The site on this DUF2283 domain-containing protein from Cyanophyceae posed a problem of mixed chemistry. Its strands and loops placed acidic side chains among aliphatic and aromatic ones, so a binder had to cover nonpolar surface without leaving nearby carboxylates short of partners. The binder was an antibody Fv. All structures and reported effects on binding came from computation, not from experiment.

Target sequence: MDNLKIYHDQQAKTLTIWFDDPQKEFLVDEVEENLSLIKDQQGNIIGIERLNYLGTKLDASKVEFVDF

Starting design: VH: QVQLVQSGAEVKKPGSSVKVSCKASGGTSYRLVIGWVRQAPGQGLEWVGSVILYDGETNYARKFQGRVTITADKSSNIAYMELTSLRFEDTAVYYCARLTRRSNWPPGRGPVYGIIVWGQGTTVTVSS VL: QSALTQPPSASGSPGQSVTISCTGTYNDVGDGDYVSWYQQHAGKVPKLMIFEASKRPSGVPDRFSGSKSGNTASLTVSGLQAEDEADYYCSSSVDGAFSLVFGGGTKLTVL

A model of the two together, with the target as the first chain:
Amino acid sequence: MDNLKIYHDQQAKTLTIWFDDPQKEFLVDEVEENLSLIKDQQGNIIGIERLNYLGTKLDASKVEFVDF
Amino acid sequence: QVQLVQSGAEVKKPGSSVKVSCKASGGTSYRLVIGWVRQAPGQGLEWVGSVILYDGETNYARKFQGRVTITADKSSNIAYMELTSLRFEDTAVYYCARLTRRSNWPPGRGPVYGIIVWGQGTTVTVSS
Amino acid sequence: QSALTQPPSASGSPGQSVTISCTGTYNDVGDGDYVSWYQQHAGKVPKLMIFEASKRPSGVPDRFSGSKSGNTASLTVSGLQAEDEADYYCSSSVDGAFSLVFGGGTKLTVL
């Protein structure tokens, strides 16, 4: 999977960024308040989940790409 | 991986209490959910209850409501299960277990998969 | 009142397939999606065999498979081997809580 997927649930106030296929989800490991690592069965981090995300509705115009 | 190590076997008299500990180690989790399951000799698995280590929030199976107290020491990552007014039928192996939750995506999903890690078990024998 | 119903026993000969059912009556918002299966050999700690109704943890042989239909989850053991003789438990989460319920267990005998 080559695309970076960003999922925003405005009702639940969650923002999830996937680095791999969501179907590989095995374990959600809350590592700090409102921040979780989504892991596969091998312990690889395949996503992050931010709780209590208060940002406005996300679209492409609100994403800044910076390469160095 | 998180490992769960439980306190040693206990022999208790009827009417007394037992407190079993479960230490979680080997992980980076801020917020662990520890469940308790028991199994009497020759019987099936029976849910007792759970605790969220960070804030001490608990859920108890209705059968144990009023006799069980599950607590947590978040600084040491230890969960405790105390069962009072012990009876002969409380003789069992008591397991602690780590529960996992699901991510919020897709919305509307339940919060847990089930048990991913079991402790080694603590035998509690109630005899006169 | 939540309950999961399993047959108390099942049996098969080596090489055969056996299916163990787990039927729920309490799942008001969804059926079987959160079902896990555990294998327990006599005197041992239970071992997770299936999670999320049909997924296998790493290290579980692919002859163990899970499925669901309606309020019934099924564990199928194909290519039955002597070491598969054990007790098998299903479990499901209680909606909105960190709480589980177990089926009564199925003793699988390999003939």

Numbering ran sequentially along each chain. Binder residues are marked VH or VL, and unmarked residues belong to the target. Each trial altered the reference, the best design up to that point.

The first trial made VH T28Y/R101Y/S103T/I116G. VH Arg101 had formed a salt bridge with Glu49, VH Ser103 had hydrogen-bonded to Glu25, and VH Ile116 had rested against Phe26 and Leu27, while VH Thr28 had no steady partner. Provided these changes were present, the binder's hold was predicted to loosen greatly. No reliable pose emerged. Losing a charge pair and a nonpolar contact together may have been responsible.

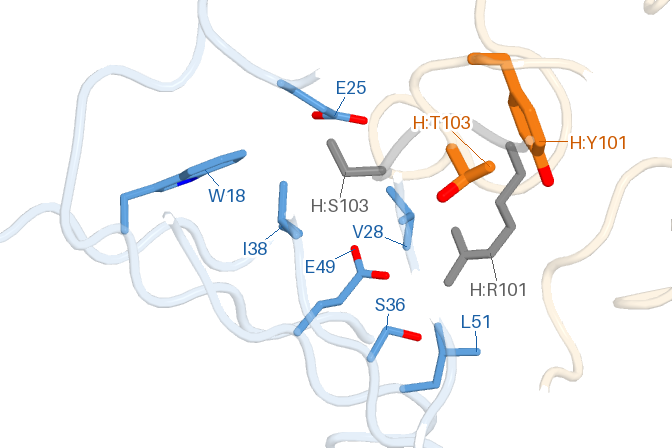
VH S103T/R101Y near target Glu25, Val28, Ser36, Ile38 and Glu49, with old side chains in gray, new ones in orange and target residues in blue. Only one of the repeated predictions is pictured each time, with dashes for its possible hydrogen bonds; the text counts only contacts that most of the models share.

The second trial combined VH W105F/R109G with VL D33N/P57L. VH Trp105 had lain against Tyr7 and Trp18, VL Pro57 had grazed Gln41, and the others had made no lasting contact. With these in place, the modelled binder appeared to fall far short of the reference. Its placement was uncertain, and no single change could be blamed.

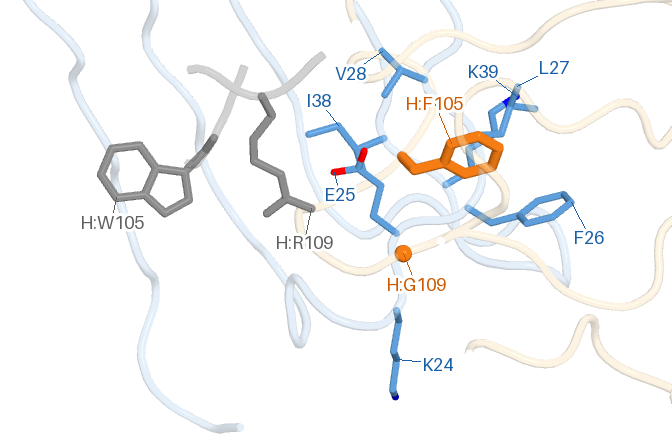
VH W105F/R109G laid onto the earlier pose, with target Lys24 to Val28, Ile38 and Lys39.

The third trial, VH R31H/S103D/Y113T/I116R, altered the VH Arg31 salt bridge to Glu30, the serine bonded to Glu25, the isoleucine on Phe26 and Leu27, and a tyrosine without steady contacts. This variant was expected to bind less tightly than the reference. Although it could not be placed reliably, an aspartate near Glu25 and an arginine on nonpolar surface were plausible liabilities.

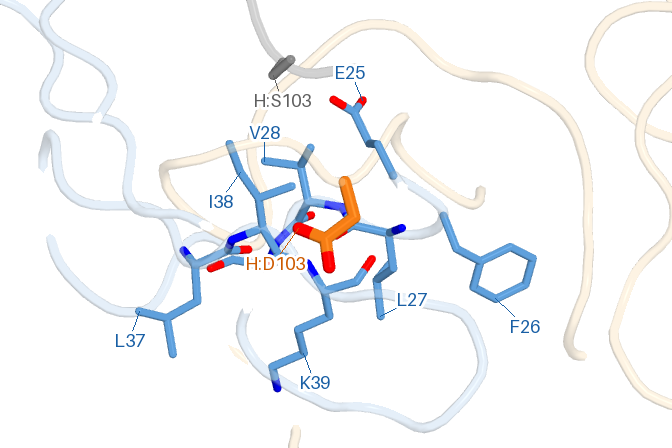
VH S103D laid onto the earlier pose, with target Glu25 to Asp29 and Leu37 to Lys39.

The fourth trial made only VH R31K, where the arginine had both leaned on and paired with Glu30. Predicted binding was about the same, and the reference was retained. The lysine still lay against Glu30 but lacked the salt bridge, which VH Arg101 now supplied, perhaps in compensation.

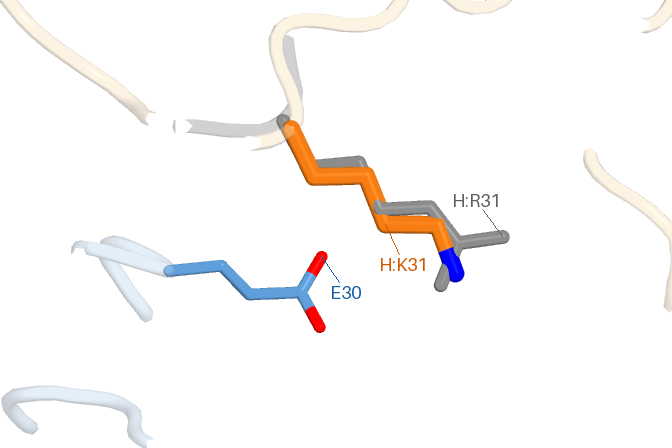
VH R31K beside target Glu30.

The fifth trial joined VH Y113W/I116R to VL F51D/S58N. VH Ile116 and VL Phe51 had both covered Phe26, VL Ser58 had hydrogen-bonded to Gln41 and Gln42, and VH Tyr113 had no regular partner. Given these changes, the modelled grip loosened. The pose was unresolved, but charged groups probably suited Phe26 poorly.

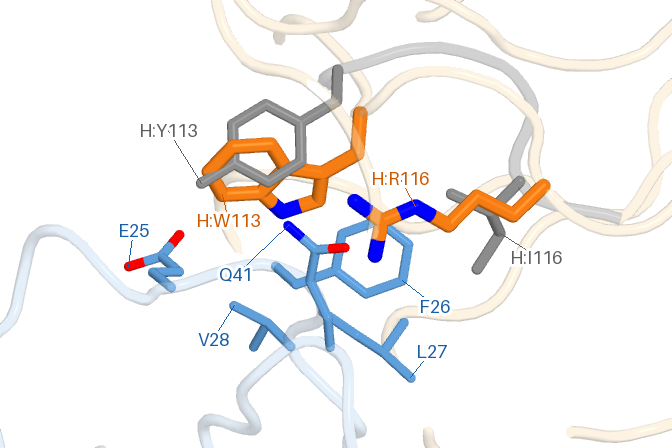
VH Y113W/I116R laid onto the earlier pose, with target Glu25 to Val28 and Gln41.

The sixth trial was VH Y30D/R101K/S103T/Y113W. VH Tyr30 had lain along Glu30 to Glu33, with a backbone hydrogen bond to Glu30. VH Arg101 and VH Ser103 had engaged Glu49 and Glu25, whereas VH Tyr113 had stood free. The resulting binder was predicted to underperform the reference. No dependable pose was found, though repulsion between the new aspartate and the glutamate-rich stretch was one possible cause.

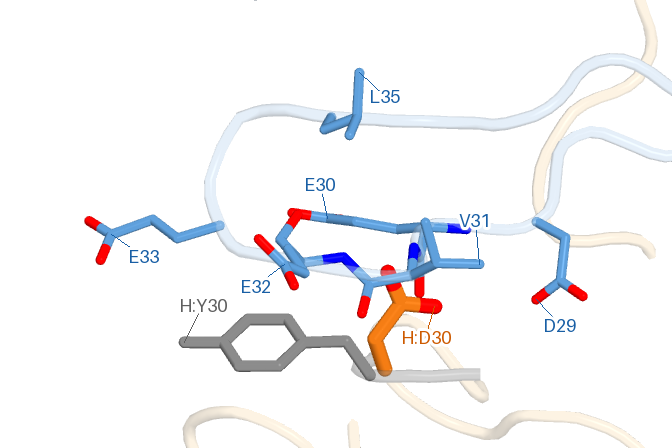
VH Y30D laid onto the earlier pose, with target Asp29 to Glu33 and Leu35.

The seventh trial introduced VH G114R at a glycine with no steady target contact. This variant was expected to bind more tightly, and it became the reference. The arginine hydrogen-bonded to the backbone of Phe26, while VH Arg98 lost its contact with Leu27 and VH Ile116 its contact with Phe26. The gain belonged to this change alone, probably because a long hydrogen-bond donor reached backbone that glycine could not.

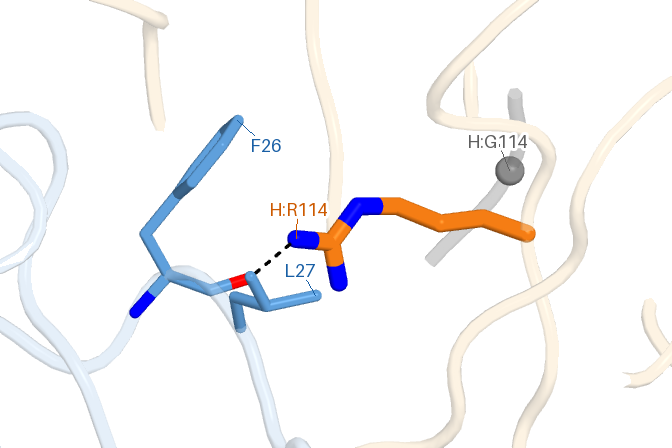
VH G114R beside target Phe26 and Leu27.

The eighth trial combined VH N104P/W105K/R114T with VL P57L. VH Asn104 had met Thr14 and bonded through its backbone to Glu49, VH Trp105 had covered Tyr7, Trp18 and Pro22, and VH Arg114 had held the Phe26 backbone. VL Pro57 had only brushed Phe26 and Gln41. Predicted binding was much weaker, with no trustworthy pose. Proline may have distorted CDR-H3, and the loss of the aromatic ring and the arginine may have added to the cost.

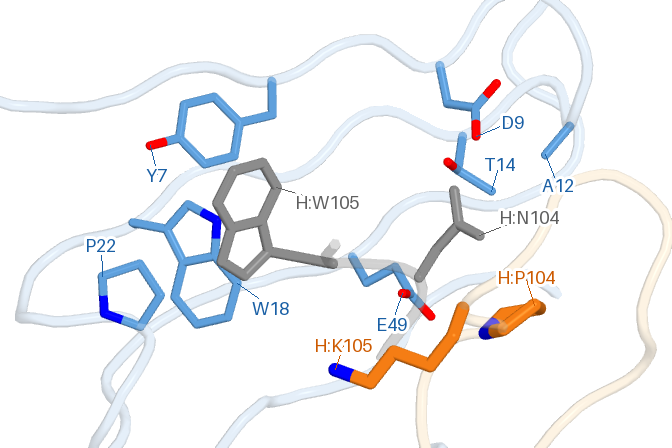
VH N104P/W105K laid onto the earlier pose, with target Tyr7, Thr14, Trp18, Pro22 and Glu49.

The ninth trial made VH R31K/R102K/V112P and VL P57A. VH Arg31 had paired with Glu30, VH Arg102 had skimmed Glu25 and Val28, VL Pro57 had skimmed Phe26 and Gln41, and VH Val112 had no stable contact. With this set present, the hold was predicted to tighten, and the whole set was carried forward. VH Lys31 lay against Glu30 without a salt bridge, and the other new residues touched little or nothing. Elsewhere, VH Arg114 and VH Ile116 settled against Phe26 and VH Trp105 met Ala12, while some contacts with Thr14, Leu27 and Ile38 lapsed. The loop may have reseated, but no individual change could be credited.

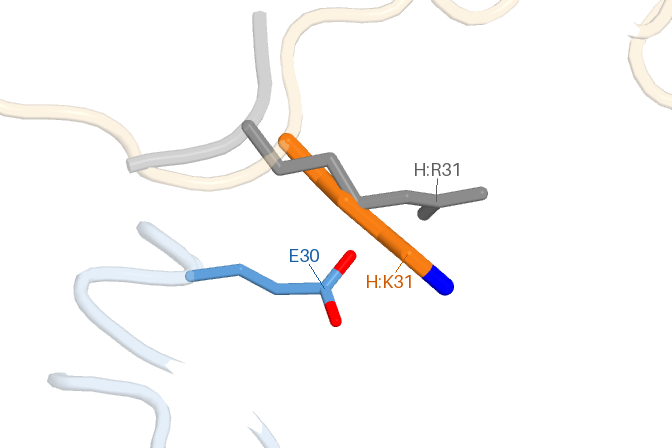
VH R31K next to target Glu30.

The tenth trial was VH T100H/R101Y/S103V/P107L. In that order, the old residues had bonded to the Val28 backbone, paired with Glu49, bonded to Glu25 and grazed Gln11. So altered, the modelled binder appeared far weaker than the reference. It had no settled pose, plausibly because the side chains serving Glu49 and Glu25 were removed together.

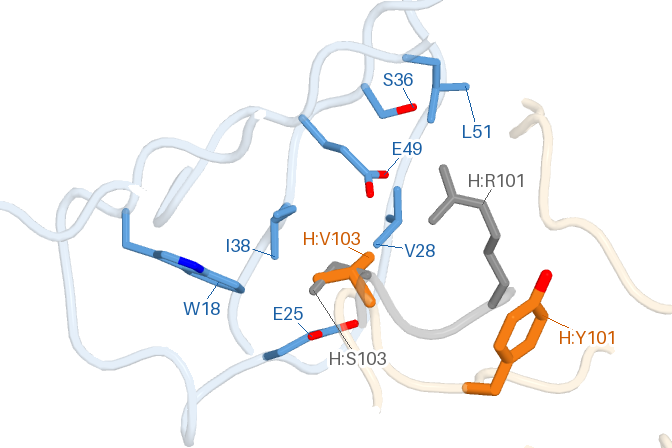
VH R101Y/S103V near target Glu25, Val28, Ser36, Ile38 and Glu49.

The eleventh trial joined VH N104H/W105Y to VL D33N/A97K. By then VH Asn104 only brushed Asp9 and VH Trp105 rested on Ala12, while neither VL residue had a steady partner. The variant was expected to bind more tightly and replaced the reference. VH His104 lay against Tyr7, Asp9 and Thr16, VH Tyr105 merely grazed Ala12, and the VL positions stayed clear. The imidazole may have suited this partly aromatic, partly polar patch, and the VL changes added positive charge against an acidic target, but neither effect was isolated.

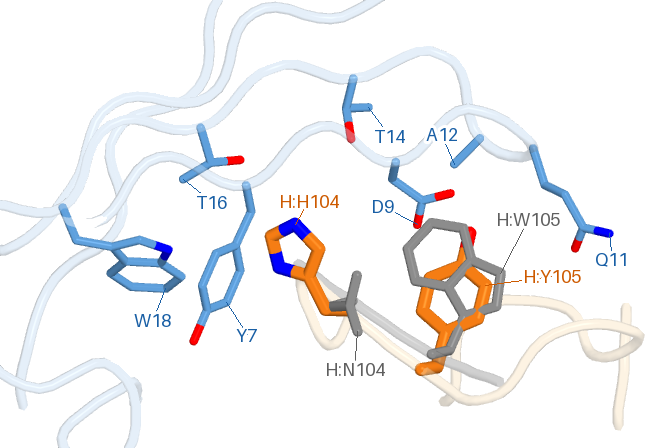
VH N104H/W105Y with target Tyr7, Asp9, Ala12 and Thr16.

The twelfth trial combined VH Y105S with VL F51L/K55R/S58K. VH Tyr105 had grazed Ala12, VL Phe51 had covered Phe26 and Gln41, and VL Lys55 and VL Ser58 had hydrogen-bonded to Gln23 and Gln41, respectively. Predicted binding was far poorer. VL Leu51 kept Phe26 but lost Gln41, VL Arg55 shifted to the backbone of Lys24 and Glu25, and VL Lys58 preserved its Gln41 contacts. VH Ser105 only brushed Asp9, and VH His104 left Thr16. The loss of both aromatic rings may have loosened the fit.

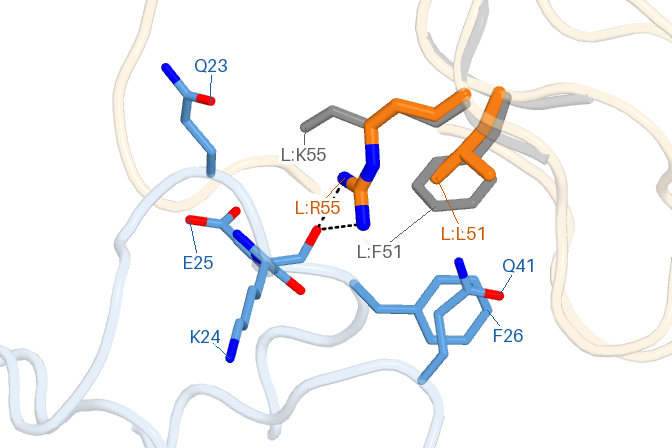
VL F51L/K55R with target Gln23 to Phe26 and Gln41.

The thirteenth trial made VH K31G/T100P/R101S/R114N. In this reference, VH Lys31 and VH Arg101 had formed salt bridges with Glu30 and Glu49, while VH Thr100 and VH Arg114 had bonded to the backbone at Val28 and Phe26. Under these changes, the computed hold slackened sharply. No pose could be assigned with confidence, and stripping so much positive charge from an acidic interface was a likely cause.

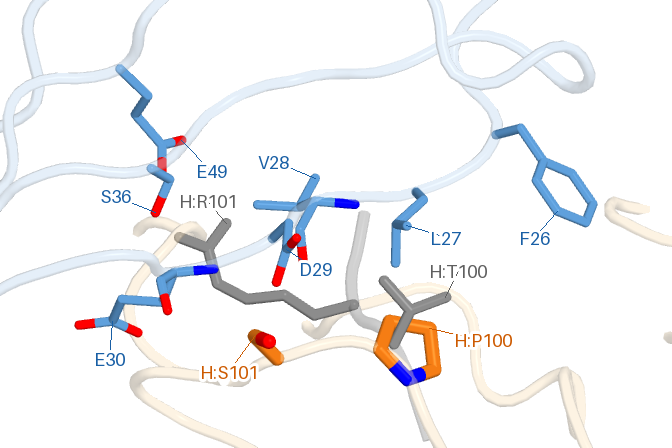
VH T100P/R101S laid onto the earlier pose, with target Phe26 to Glu30, Ser36 and Glu49.

The fourteenth trial joined VH K102R/R114T to VL Y34F/A57P. VH Lys102 had skimmed Glu25 and Val28, VH Arg114 had bonded to and lain against Phe26, VL Ala57 had brushed Gln41, and VL Tyr34 had no steady contact. With these in place, the binder was predicted to trail the reference badly. VH Arg102 gained a salt bridge and a hydrogen bond with Glu25, but VH Thr114 lost hold of the target and VL Phe51 left Gln41. The altered VL residues behaved as before. Read with the seventh trial, this suggested that the Phe26 interaction mattered more than an extra charge pair.

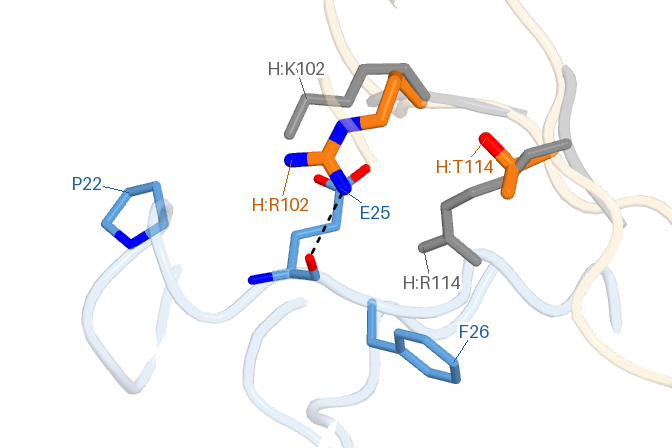
VH K102R/R114T with target Pro22, Glu25 and Phe26.

The fifteenth trial made VH G108T alone, at a glycine that had lightly touched Gln11. The variant was expected to bind less tightly. The threonine found no steady partner. VH His104 moved from Tyr7 and Thr16 to Thr14 and VH Ile116 left Leu27, although VH Lys102 paired with Glu25 and VH Ser103 regained Ile38. Glycine had probably allowed a loop shape that a branched residue disfavored.

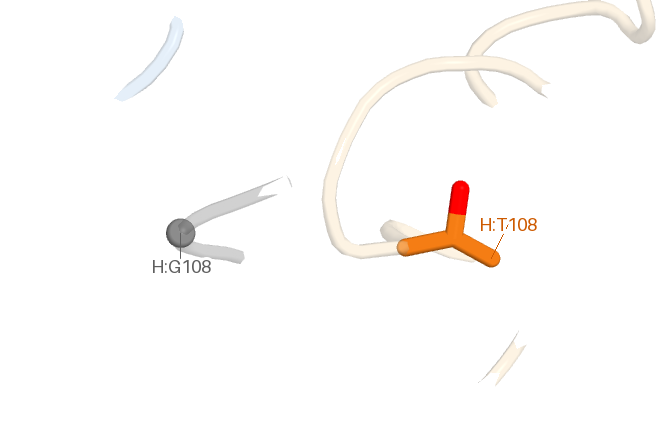
VH G108T with the old binder laid onto the new pose and no target residue close enough to be drawn.

The sixteenth trial combined VH T28I/Y30H/K102Y with VL A57V. VH Tyr30 had bonded to the Glu30 backbone and lain along Val31 to Glu33, while the others had only grazed the target. Predicted binding was much weaker. VH His30 kept the tyrosine's contacts, and the other new residues touched little or nothing. However, VH His104 left Thr16, VH Arg114 no longer lay against Phe26, and VH Ile116 left Leu27. The harm may have been indirect, since contacts at the altered positions did not explain it.

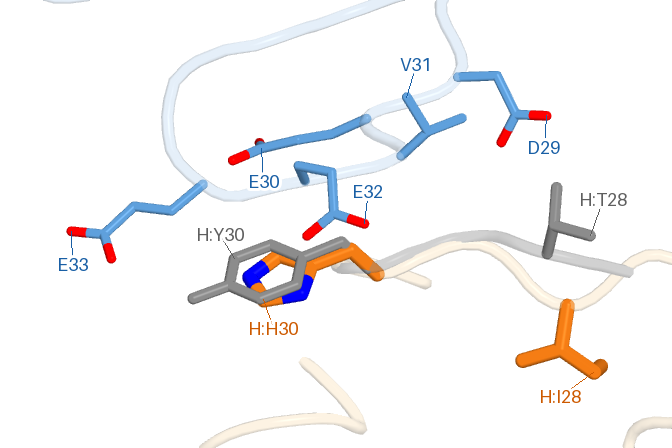
VH T28I/Y30H with target Asp29 to Glu33.

The best design overall came from the eleventh trial and carried VH R31K/R102K/N104H/W105Y/V112P/G114R and VL D33N/P57A/A97K. It had a confidently modelled interface and was predicted to bind far better than the starting design.

Final design: VH: QVQLVQSGAEVKKPGSSVKVSCKASGGTSYKLVIGWVRQAPGQGLEWVGSVILYDGETNYARKFQGRVTITADKSSNIAYMELTSLRFEDTAVYYCARLTRKSHYPPGRGPPYRIIVWGQGTTVTVSS VL: QSALTQPPSASGSPGQSVTISCTGTYNDVGDGNYVSWYQQHAGKVPKLMIFEASKRASGVPDRFSGSKSGNTASLTVSGLQAEDEADYYCSSSVDGKFSLVFGGGTKLTVL

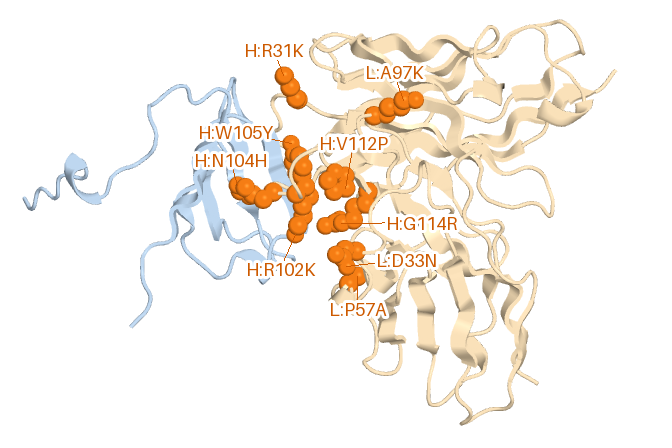
The final complex, with the target in pale blue, the binder in pale orange and the side chains that differ from the start as orange spheres.

The predictions favored a binder that enclosed Phe26 and answered the surrounding acids with cations and hydrogen-bond donors. The clearest preference was for arginine at VH 114, long enough to reach the Phe26 backbone, with nonpolar VH Ile116, VL Leu48 and VL Phe51 against that residue. VH Lys31, VH Arg98 and VH Arg101 paired with Glu30, Asp29 and Glu49, and lysine and arginine appeared about equally acceptable at VH 31. The small hydroxyl-bearing VH Ser29, VH Thr100 and VH Ser103 bonded to Asp29, Val28 and Glu25. Rings at VH 30 and VH 104 covered Val31 to Glu33 and the Tyr7 patch, while VL Lys55, VL Arg56 and VL Ser58 held Gln23 and Gln41.

The predictions disfavored replacing the glycine at VH 108 with threonine. Less certainly, since these changes came in groups, they also disfavored shortening VH Arg114, replacing VH Arg101 or VH Ser103, removing the ring at VH 105, placing aspartate beside the target's glutamates, and putting charge at VH 116 or VL 51. An added salt bridge did not make up for a poorer modelled fit around Phe26 and Leu27.